Tuning a minibinder against bovine interferon beta-2

The binder covers a mostly helical face of bovine interferon beta-2 and an adjoining loop. On this surface, nonpolar side chains lie among polar groups and several positively charged arginines.

Target sequence: RSYSLLRFQQRRSLALCQKLLRQLPSTPQHCLEARMDFQMPEEMKQAQQFQKEDAILVIYEMLQQIFNILTRDFSSTGWSETIIEDLLEELYEQMNHLEPIQKEIMQKQNSTMGDTTVLHLRKYYFNLVQYLKSKEYNRCAWTVVRVQILRNFSFLTRLTGYLRE

Starting binder sequence: MDRELRKDFVETLAFLASEFSDDFGDNGEKAKELLKKAAEASDEEFDDAMDEYWDFFFKTLSEPAKKQ

Predicted starting complex, target first:
Amino acid sequence: RSYSLLRFQQRRSLALCQKLLRQLPSTPQHCLEARMDFQMPEEMKQAQQFQKEDAILVIYEMLQQIFNILTRDFSSTGWSETIIEDLLEELYEQMNHLEPIQKEIMQKQNSTMGDTTVLHLRKYYFNLVQYLKSKEYNRCAWTVVRVQILRNFSFLTRLTGYLRE
Amino acid sequence: MDRELRKDFVETLAFLASEFSDDFGDNGEKAKELLKKAAEASDEEFDDAMDEYWDFFFKTLSEPAKKQ
């Protein structure tokens, strides 16, 4: 698979994902106490240092984690199950396109900035999930997490810029 | 990244500024300035402009609402 085609497909899908996520209702003015700051790993601002292998590992991890979050109980939000299902399908398709390449990279153990960033991302996503659990998946906690996922899509799209031959 | 794709992501920033406008209070004008900066950014400047907006956004939300 050509990296230019992969980059195009990923970017188009990410644009759709953020638009779908924006369609979900939110009333953050009723959720002042639920505003938590979850720091993305600083490596995300240093993505210019990424090789394409780093970017693939990081993109794949982020897609898996966002998928996992969106399978959790959002019933308190009134969010459309159809919109969430469409989001999950887009994420799954993106992961499928990356999976053969990600497995090849892992098999060769070409470990660099990508492996370290993945470990830091796993801590970030663990904290997001623990936050949701601590708030019993209430609407306000989901409002915080939705904004985090929108920021995640922004960084994911930046990372697709490193999917070059 | 092409101009249309960048517009889509800048629109997401504008959407968030509108959704959280009550939380921004007096910071709403700064949000507008940063949105314009991102919308007008060159290819070399875009990532930095986006980082500046996200840093501002979450810093503003994570502070107590300055309710007095």

The 68-residue binder meets the target through its first and third helices. Each round mutates the best design so far, called the parent sequence. All structures and effects on binding are computed, not measured.

1. For Phe15→Trp, Leu16→Val, Glu19→Leu and Asp51→Gln, the model expects binding to fall sharply. In the parent, Phe15 lies against target Arg22 and Arg146, Leu16 touches target Val147 and Leu150, and Glu19 and Asp51 form salt bridges with target Arg146 and Arg158, respectively. Removing both acids may be costly, but the variant cannot be placed reliably, so its contacts are unknown.

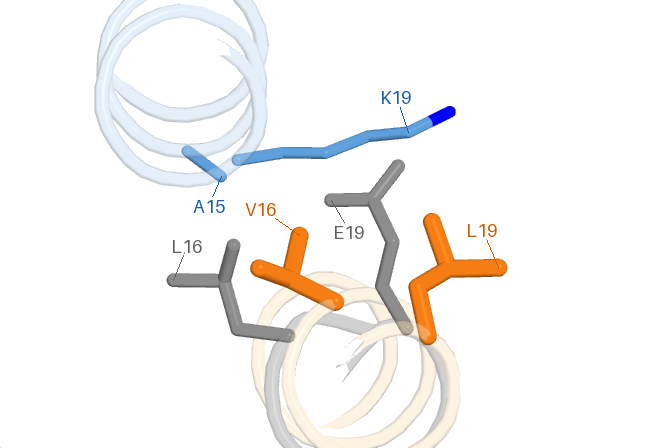
Glu19→Leu and Leu16→Val near target Ala15 and Lys19, with the parent overlaid on the new pose, old side chains gray, new ones orange and target residues blue. Each close-up shows one of several predicted models, with close polar atoms joined by dashes; the text follows the consensus of the predictions, so the two can differ.

2. For the Asp8→Ala and Asp47→Leu variant, predicted affinity improves. Position 8 gives up a salt bridge to target Lys19 and settles against target Ala15. Leu47 adds contact with target Thr157, while binder Asp48 takes over its salt bridge to target Arg158. Better nonpolar packing may explain the gain, though the two mutations cannot be separated. Both enter the parent sequence.

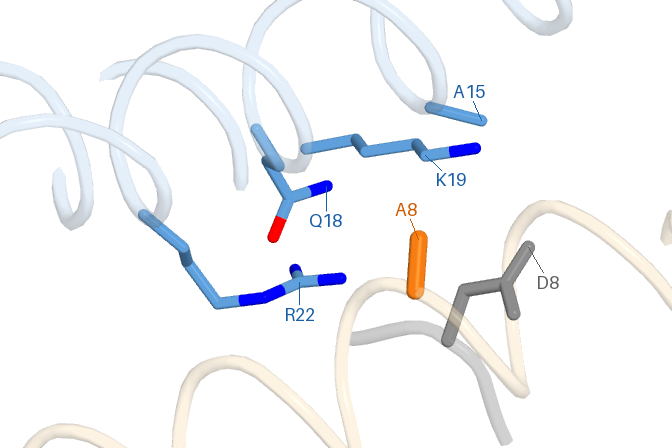
Asp8→Ala with target Ala15, Gln18, Lys19 and Arg22.

3. Predicted affinity following Phe15→Glu and Leu61→Met turns out essentially unchanged. Glu15 loses the ring's contact with target Arg146 but forms a salt bridge with target Arg22, plausibly an even trade. Met61 rests on target Leu32 just as leucine does. Neither mutation is kept.

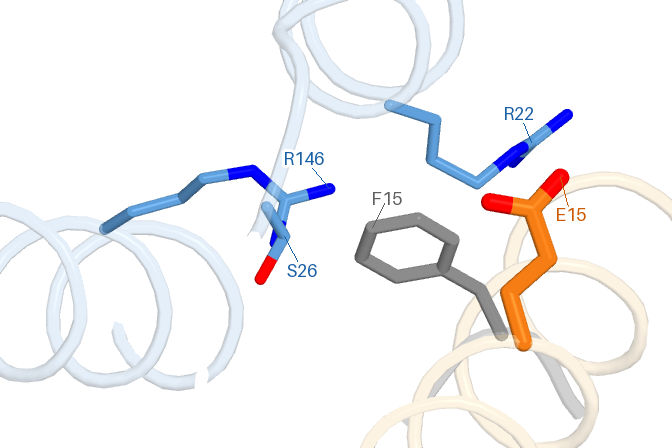
Phe15→Glu with target Arg22, Ser26 and Arg146.

4. For Met50→Val and Ser62→Asn, the model expects binding to rise slightly. Both lie in the third helix. Position 50 grazes target Ser154 before and after, while position 62 shifts its faint contact from target Ala34 to Arg35 and Met36. Binder Trp54 also reaches target Val147, but nothing clearly explains the gain. Both mutations are carried forward.

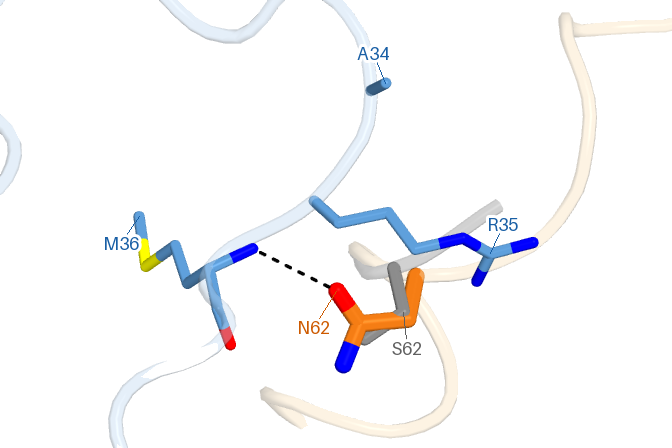
Ser62→Asn with target Ala34, Arg35 and Met36.

5. For the Asp22→Leu and Pro64→Ala variant, computed affinity holds steady. Position 22, in the first helix, has no lasting target contact with either side chain, and Ala64 only brushes target Leu32. Such peripheral changes probably offer little to gain or lose. The parent sequence stays.

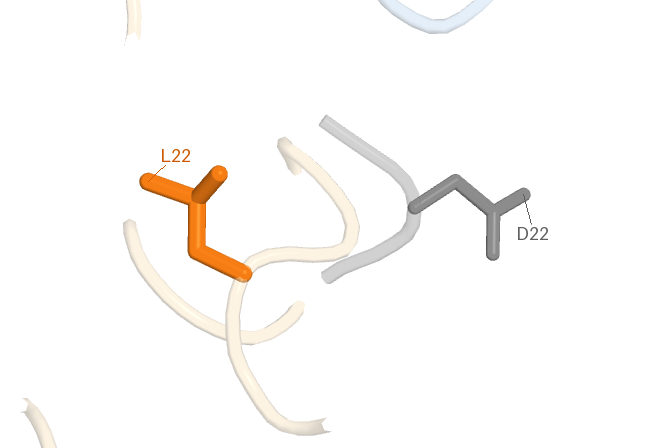
Asp22→Leu, with the parent overlaid on the new pose and no target residue close enough to draw.

6. Modelled affinity following Glu11→Asp and Trp54→Tyr turns out about the same. The shorter acid still pairs with target Arg22. Tyr54 stays against target Arg151 but loses tryptophan's contacts with target Val147 and Leu150 and its hydrogen bond to target Ser154. New contacts from binder Leu16 and Asp23 may compensate. Neither mutation is retained.

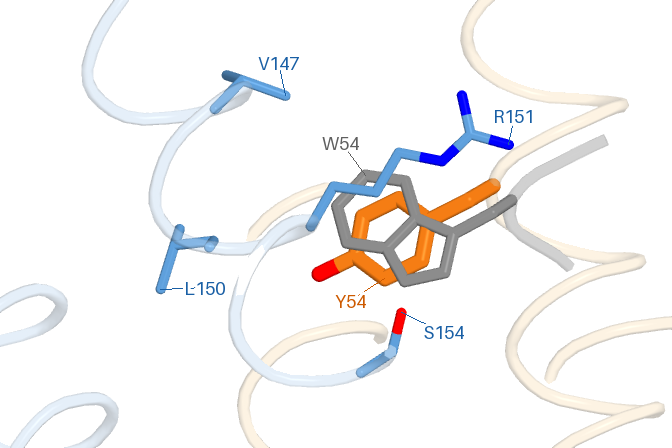
Trp54→Tyr with target Val147, Leu150, Arg151 and Ser154.

7. For Asp22→Leu and Asp23→Gly, the model expects binding to hold. Position 22 remains off the interface, and glycine removes only a glancing contact with target Leu32. Neither acid appears to contribute much, and the parent sequence stands.

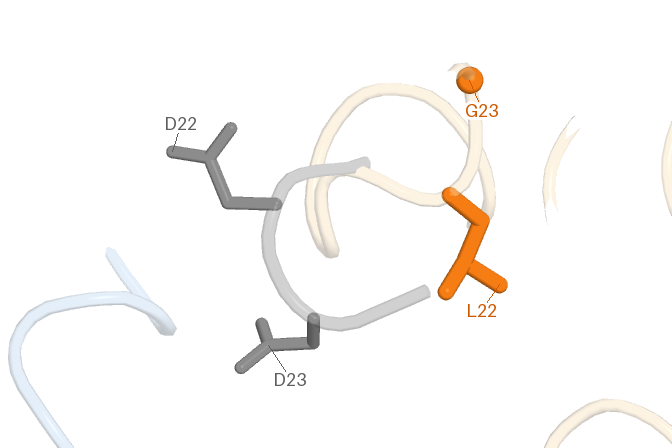
Asp22→Leu and Asp23→Gly, with the parent overlaid on the new pose and no target residue close enough to draw.

8. For the Phe15→Glu and Asp22→Leu variant, predicted affinity declines slightly. Glu15 touches target Arg22 but loses target Arg146, this time without a salt bridge in return, and Leu22 finds no steady partner. The lost packing might matter, although so small a difference is hard to assign. The variant is set aside.

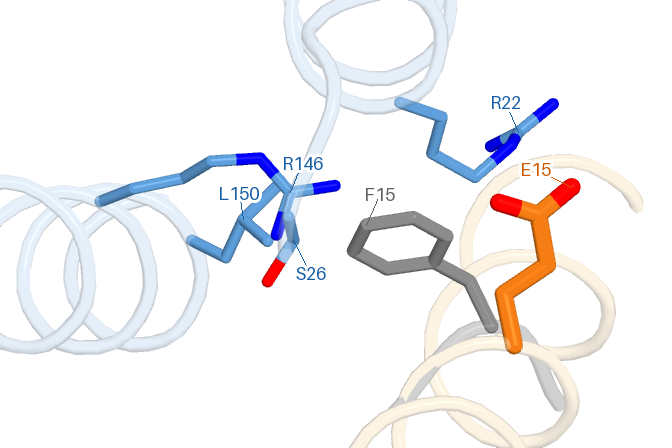
Phe15→Glu with target Arg22, Ser26, Arg146 and Leu150.

9. Computed affinity following Asp22→Leu and Leu35→Val turns out much the same. Position 35 belongs to the binder's second helix and, like position 22, makes no persistent target contact before or after. The smaller nonpolar side chain seems tolerated, but neither mutation is adopted.

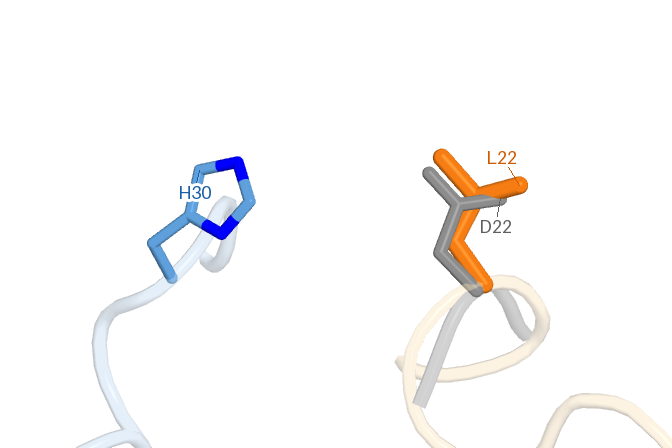
Asp22→Leu with target His30.

10. For Glu11→Asp, Phe15→Glu, Asp22→Leu and Asp23→Gly, the model expects binding to hold. Asp11 preserves the salt bridge to target Arg22, and positions 22 and 23 stay clear of the target. Glu15 contacts only target Arg22, as in round 8, so losing the ring's packing does not always carry a penalty. The parent sequence remains.

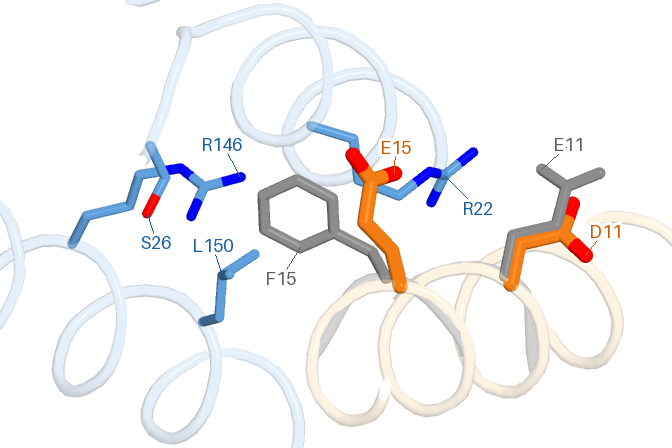
Phe15→Glu and Glu11→Asp with target Arg22, Ser26, Arg146 and Leu150.

11. For the Ala8→His, Phe9→Tyr, Thr12→Leu and Asp22→Thr variant, predicted affinity declines steeply. His8 and Tyr9 both form hydrogen bonds to target Gln18, while Thr22 has no stable contact. Leu12, lacking a hydroxyl, loses threonine's hydrogen bonds to target Gln18 and Arg22, and binder Glu11 loses its salt bridge to that arginine. The new bonds apparently cannot replace this polar network, and the variant is dropped.

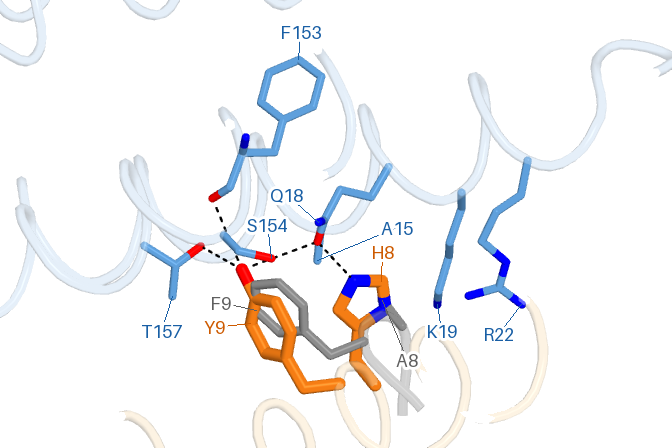
Phe9→Tyr and Ala8→His with target Ala15, Gln18, Lys19, Phe153 and Thr157.

12. Modelled affinity following Phe9→Thr, Thr12→Trp, Asp22→Thr and Leu47→Ser turns out far lower. Thr9 gives up the ring's packing around target Phe153, Ser47 loses target Thr157, and Thr22 stays unengaged. Trp12 spreads across target Gln18, Leu21, Arg22, Arg146 and Leu150, but no longer hydrogen-bonds to Arg22. Touching more residues need not mean fitting better. None of these mutations is kept.

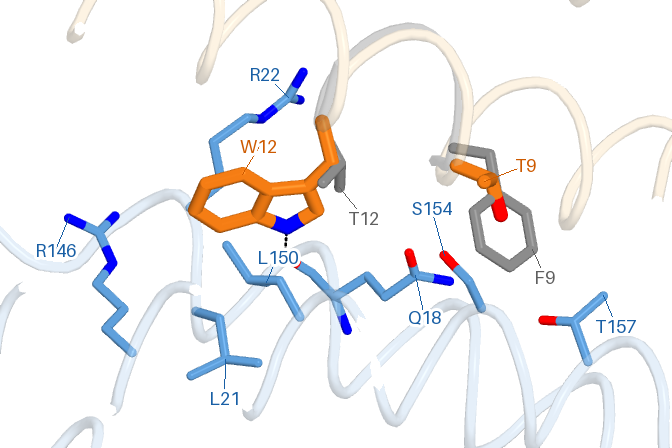
Thr12→Trp and Phe9→Thr with target Gln18, Leu21, Arg22, Arg146, Leu150 and Thr157.

13. For Glu11→Asp, Phe15→Glu, Asp26→Glu and Pro64→Ala, the model expects binding to rise slightly. Asp11 both pairs with and lies against target Arg22, while Glu15 now forms a salt bridge with target Arg146. Glu26 is off the interface, and Ala64 skims target Leu32. Charge matching may help, although the same acids at 11 and 15 bring no gain in round 10. All four mutations join the parent sequence.

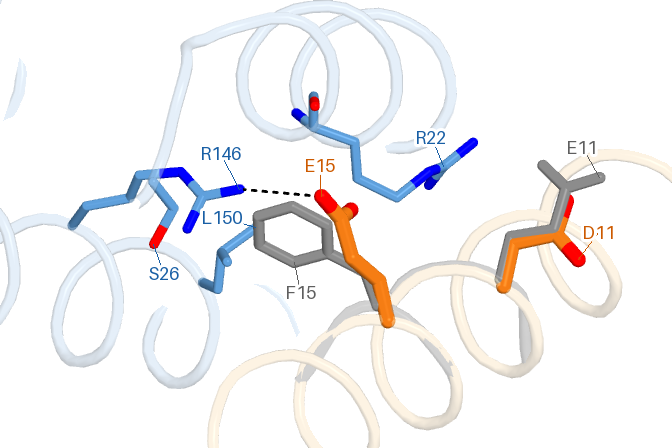
Phe15→Glu and Glu11→Asp with target Arg22, Ser26, Arg146 and Leu150.

14. For the Trp54→Tyr and Gln68→Tyr variant, predicted affinity holds steady. Tyr54 again keeps target Arg151 while losing target Leu150 and Ser154. At the binder's tail, Tyr68 makes fuller contact with target Leu32 than glutamine does. Together with round 6, this suggests that a smaller aromatic ring suffices at 54. The parent sequence is unchanged.

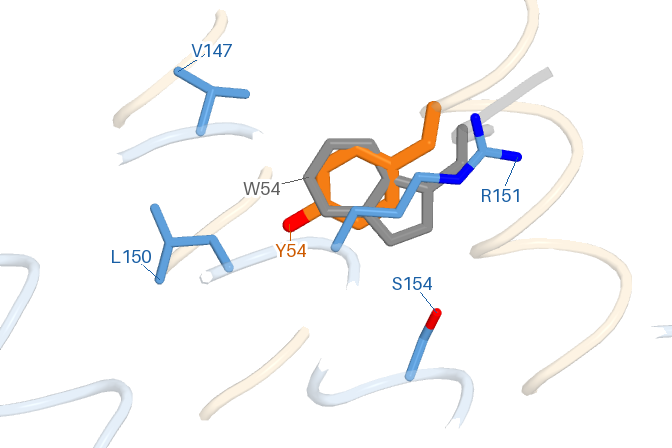
Trp54→Tyr with target Val147, Leu150, Arg151 and Ser154.

15. Computed affinity following Phe9→Val and Ala65→Lys turns out roughly unchanged. Phe9 lies against target Gln18, Phe153, Ser154 and Thr157, a patch that valine scarcely reaches. Lys65 exchanges contact with target Leu32 for a hydrogen bond to the backbone of target Arg35. Either new contacts compensate or the ring matters less than its packing suggests. Neither mutation is carried forward.

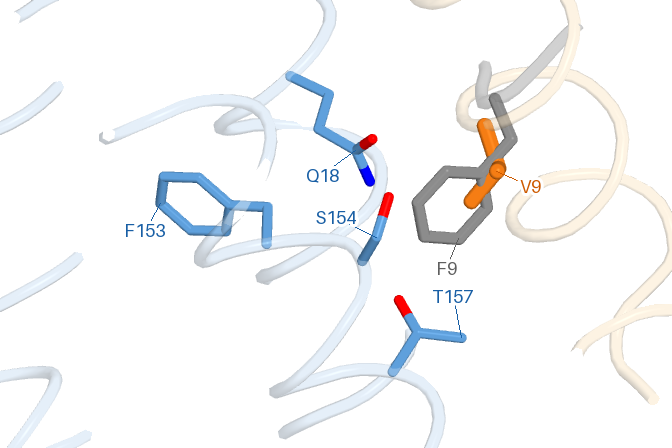
Phe9→Val with target Gln18, Phe153, Ser154 and Thr157.

16. For Met1→Gln, Phe9→Ser, Glu19→Trp and Val50→Ser, the model expects binding to fall. Gln1 reaches target Phe8, Ser9 trades aromatic packing for a hydrogen bond to target Gln18, and position 50 remains marginal. Trp19 covers target Pro28, Arg146 and Leu150 but forfeits glutamate's salt bridge to Arg146 and hydrogen bond to target Ser26. As in round 1, losing this acid is a plausible contributor. The parent sequence stays.

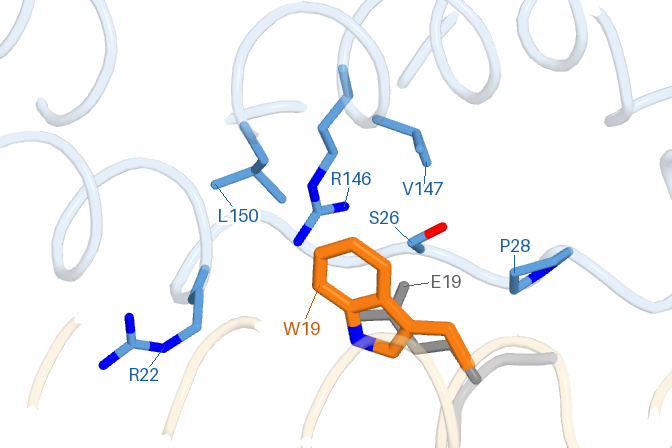
Glu19→Trp with target Ser26, Pro28, Arg146 and Leu150.

17. For the Ala8→Gln, Asp11→Tyr, Leu47→Trp and Ala65→Asn variant, predicted affinity declines. Gln8 leaves target Ala15 for Lys19, and Tyr11 cannot keep the salt bridge to target Arg22. Trp47 adds contact with target Ser154 but loses a backbone hydrogen bond to target Arg158, while Asn65 moves from target Leu32 to Arg35. Binder Leu5 also loses its former partners, suggesting that the added bulk unsettles the first helix. The variant is discarded.

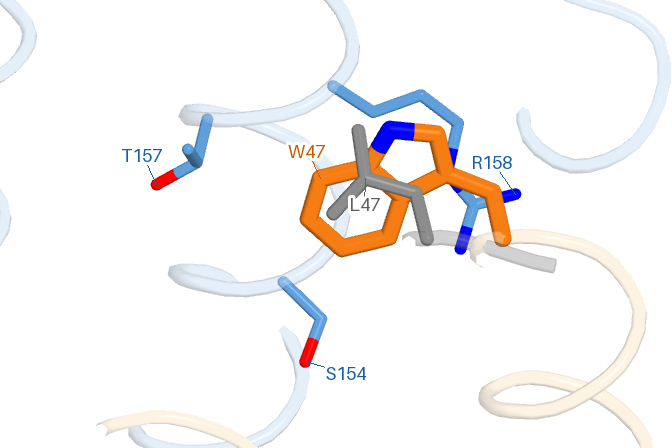
Leu47→Trp with target Ser154, Thr157 and Arg158.

18. Modelled affinity following Thr12→Phe and Glu15→Phe turns out far lower. The binder adopts a different pose, with Phe12 against target Phe8, Arg12 and Leu16, and Phe15 just grazing that leucine. Threonine's hydrogen bonds and glutamate's salt bridge are gone. Because earlier parents accommodate Phe15, position 12 is the likelier cause. Neither mutation is kept.

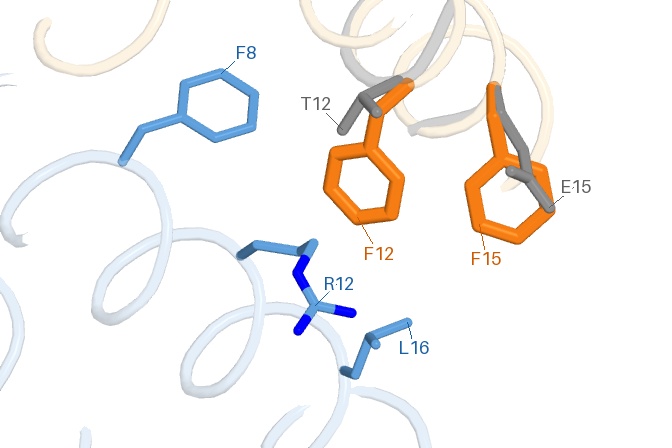
Thr12→Phe and Glu15→Phe with target Phe8, Arg12 and Leu16, the parent overlaid on the new pose.

The best design in the series comes from round 13 and carries Asp8→Ala, Glu11→Asp, Phe15→Glu, Asp26→Glu, Asp47→Leu, Met50→Val, Ser62→Asn and Pro64→Ala. It ranks far above the start in predicted binding, and its interface is modelled with confidence.

Final binder sequence: MDRELRKAFVDTLAELASEFSDDFGENGEKAKELLKKAAEASDEEFLDAVDEYWDFFFKTLNEAAKKQ

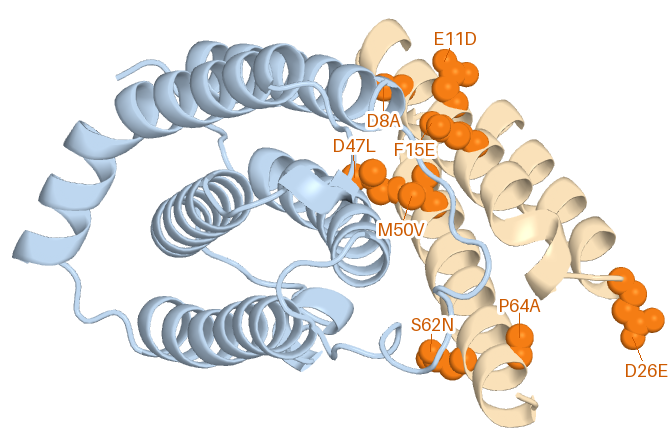
The final complex, with the target pale blue, the binder pale orange and side chains that differ from the start shown as orange spheres.

Against this target, the predictions favor nonpolar packing bordered by acids that meet its arginines. On the binder's first helix, that means a small, hydrogen-bonding Thr12 for target Gln18 and Arg22, an acid at 11 for target Arg22, and Glu19 for target Arg146. A compact alanine suits position 8, while 15 accepts phenylalanine or glutamate. Binder Leu5, Phe9, Leu16 and Phe20 supply packing, although valine is tolerated at 9 alongside Lys65.

On the third helix, the favored design sets Leu47 against target Thr157 and Arg158, and aromatic rings at 54, 57 and 58 over target Val147, Leu150 and Arg151. Binder Asp48 and Asp51 pair with target Arg158, and binder Asp55 with target Arg151.

The predictions argue chiefly against bulky nonpolar residues at binder position 12 and against removing the acids at 11 and 19, with the caution that each of these changes appears only alongside other mutations.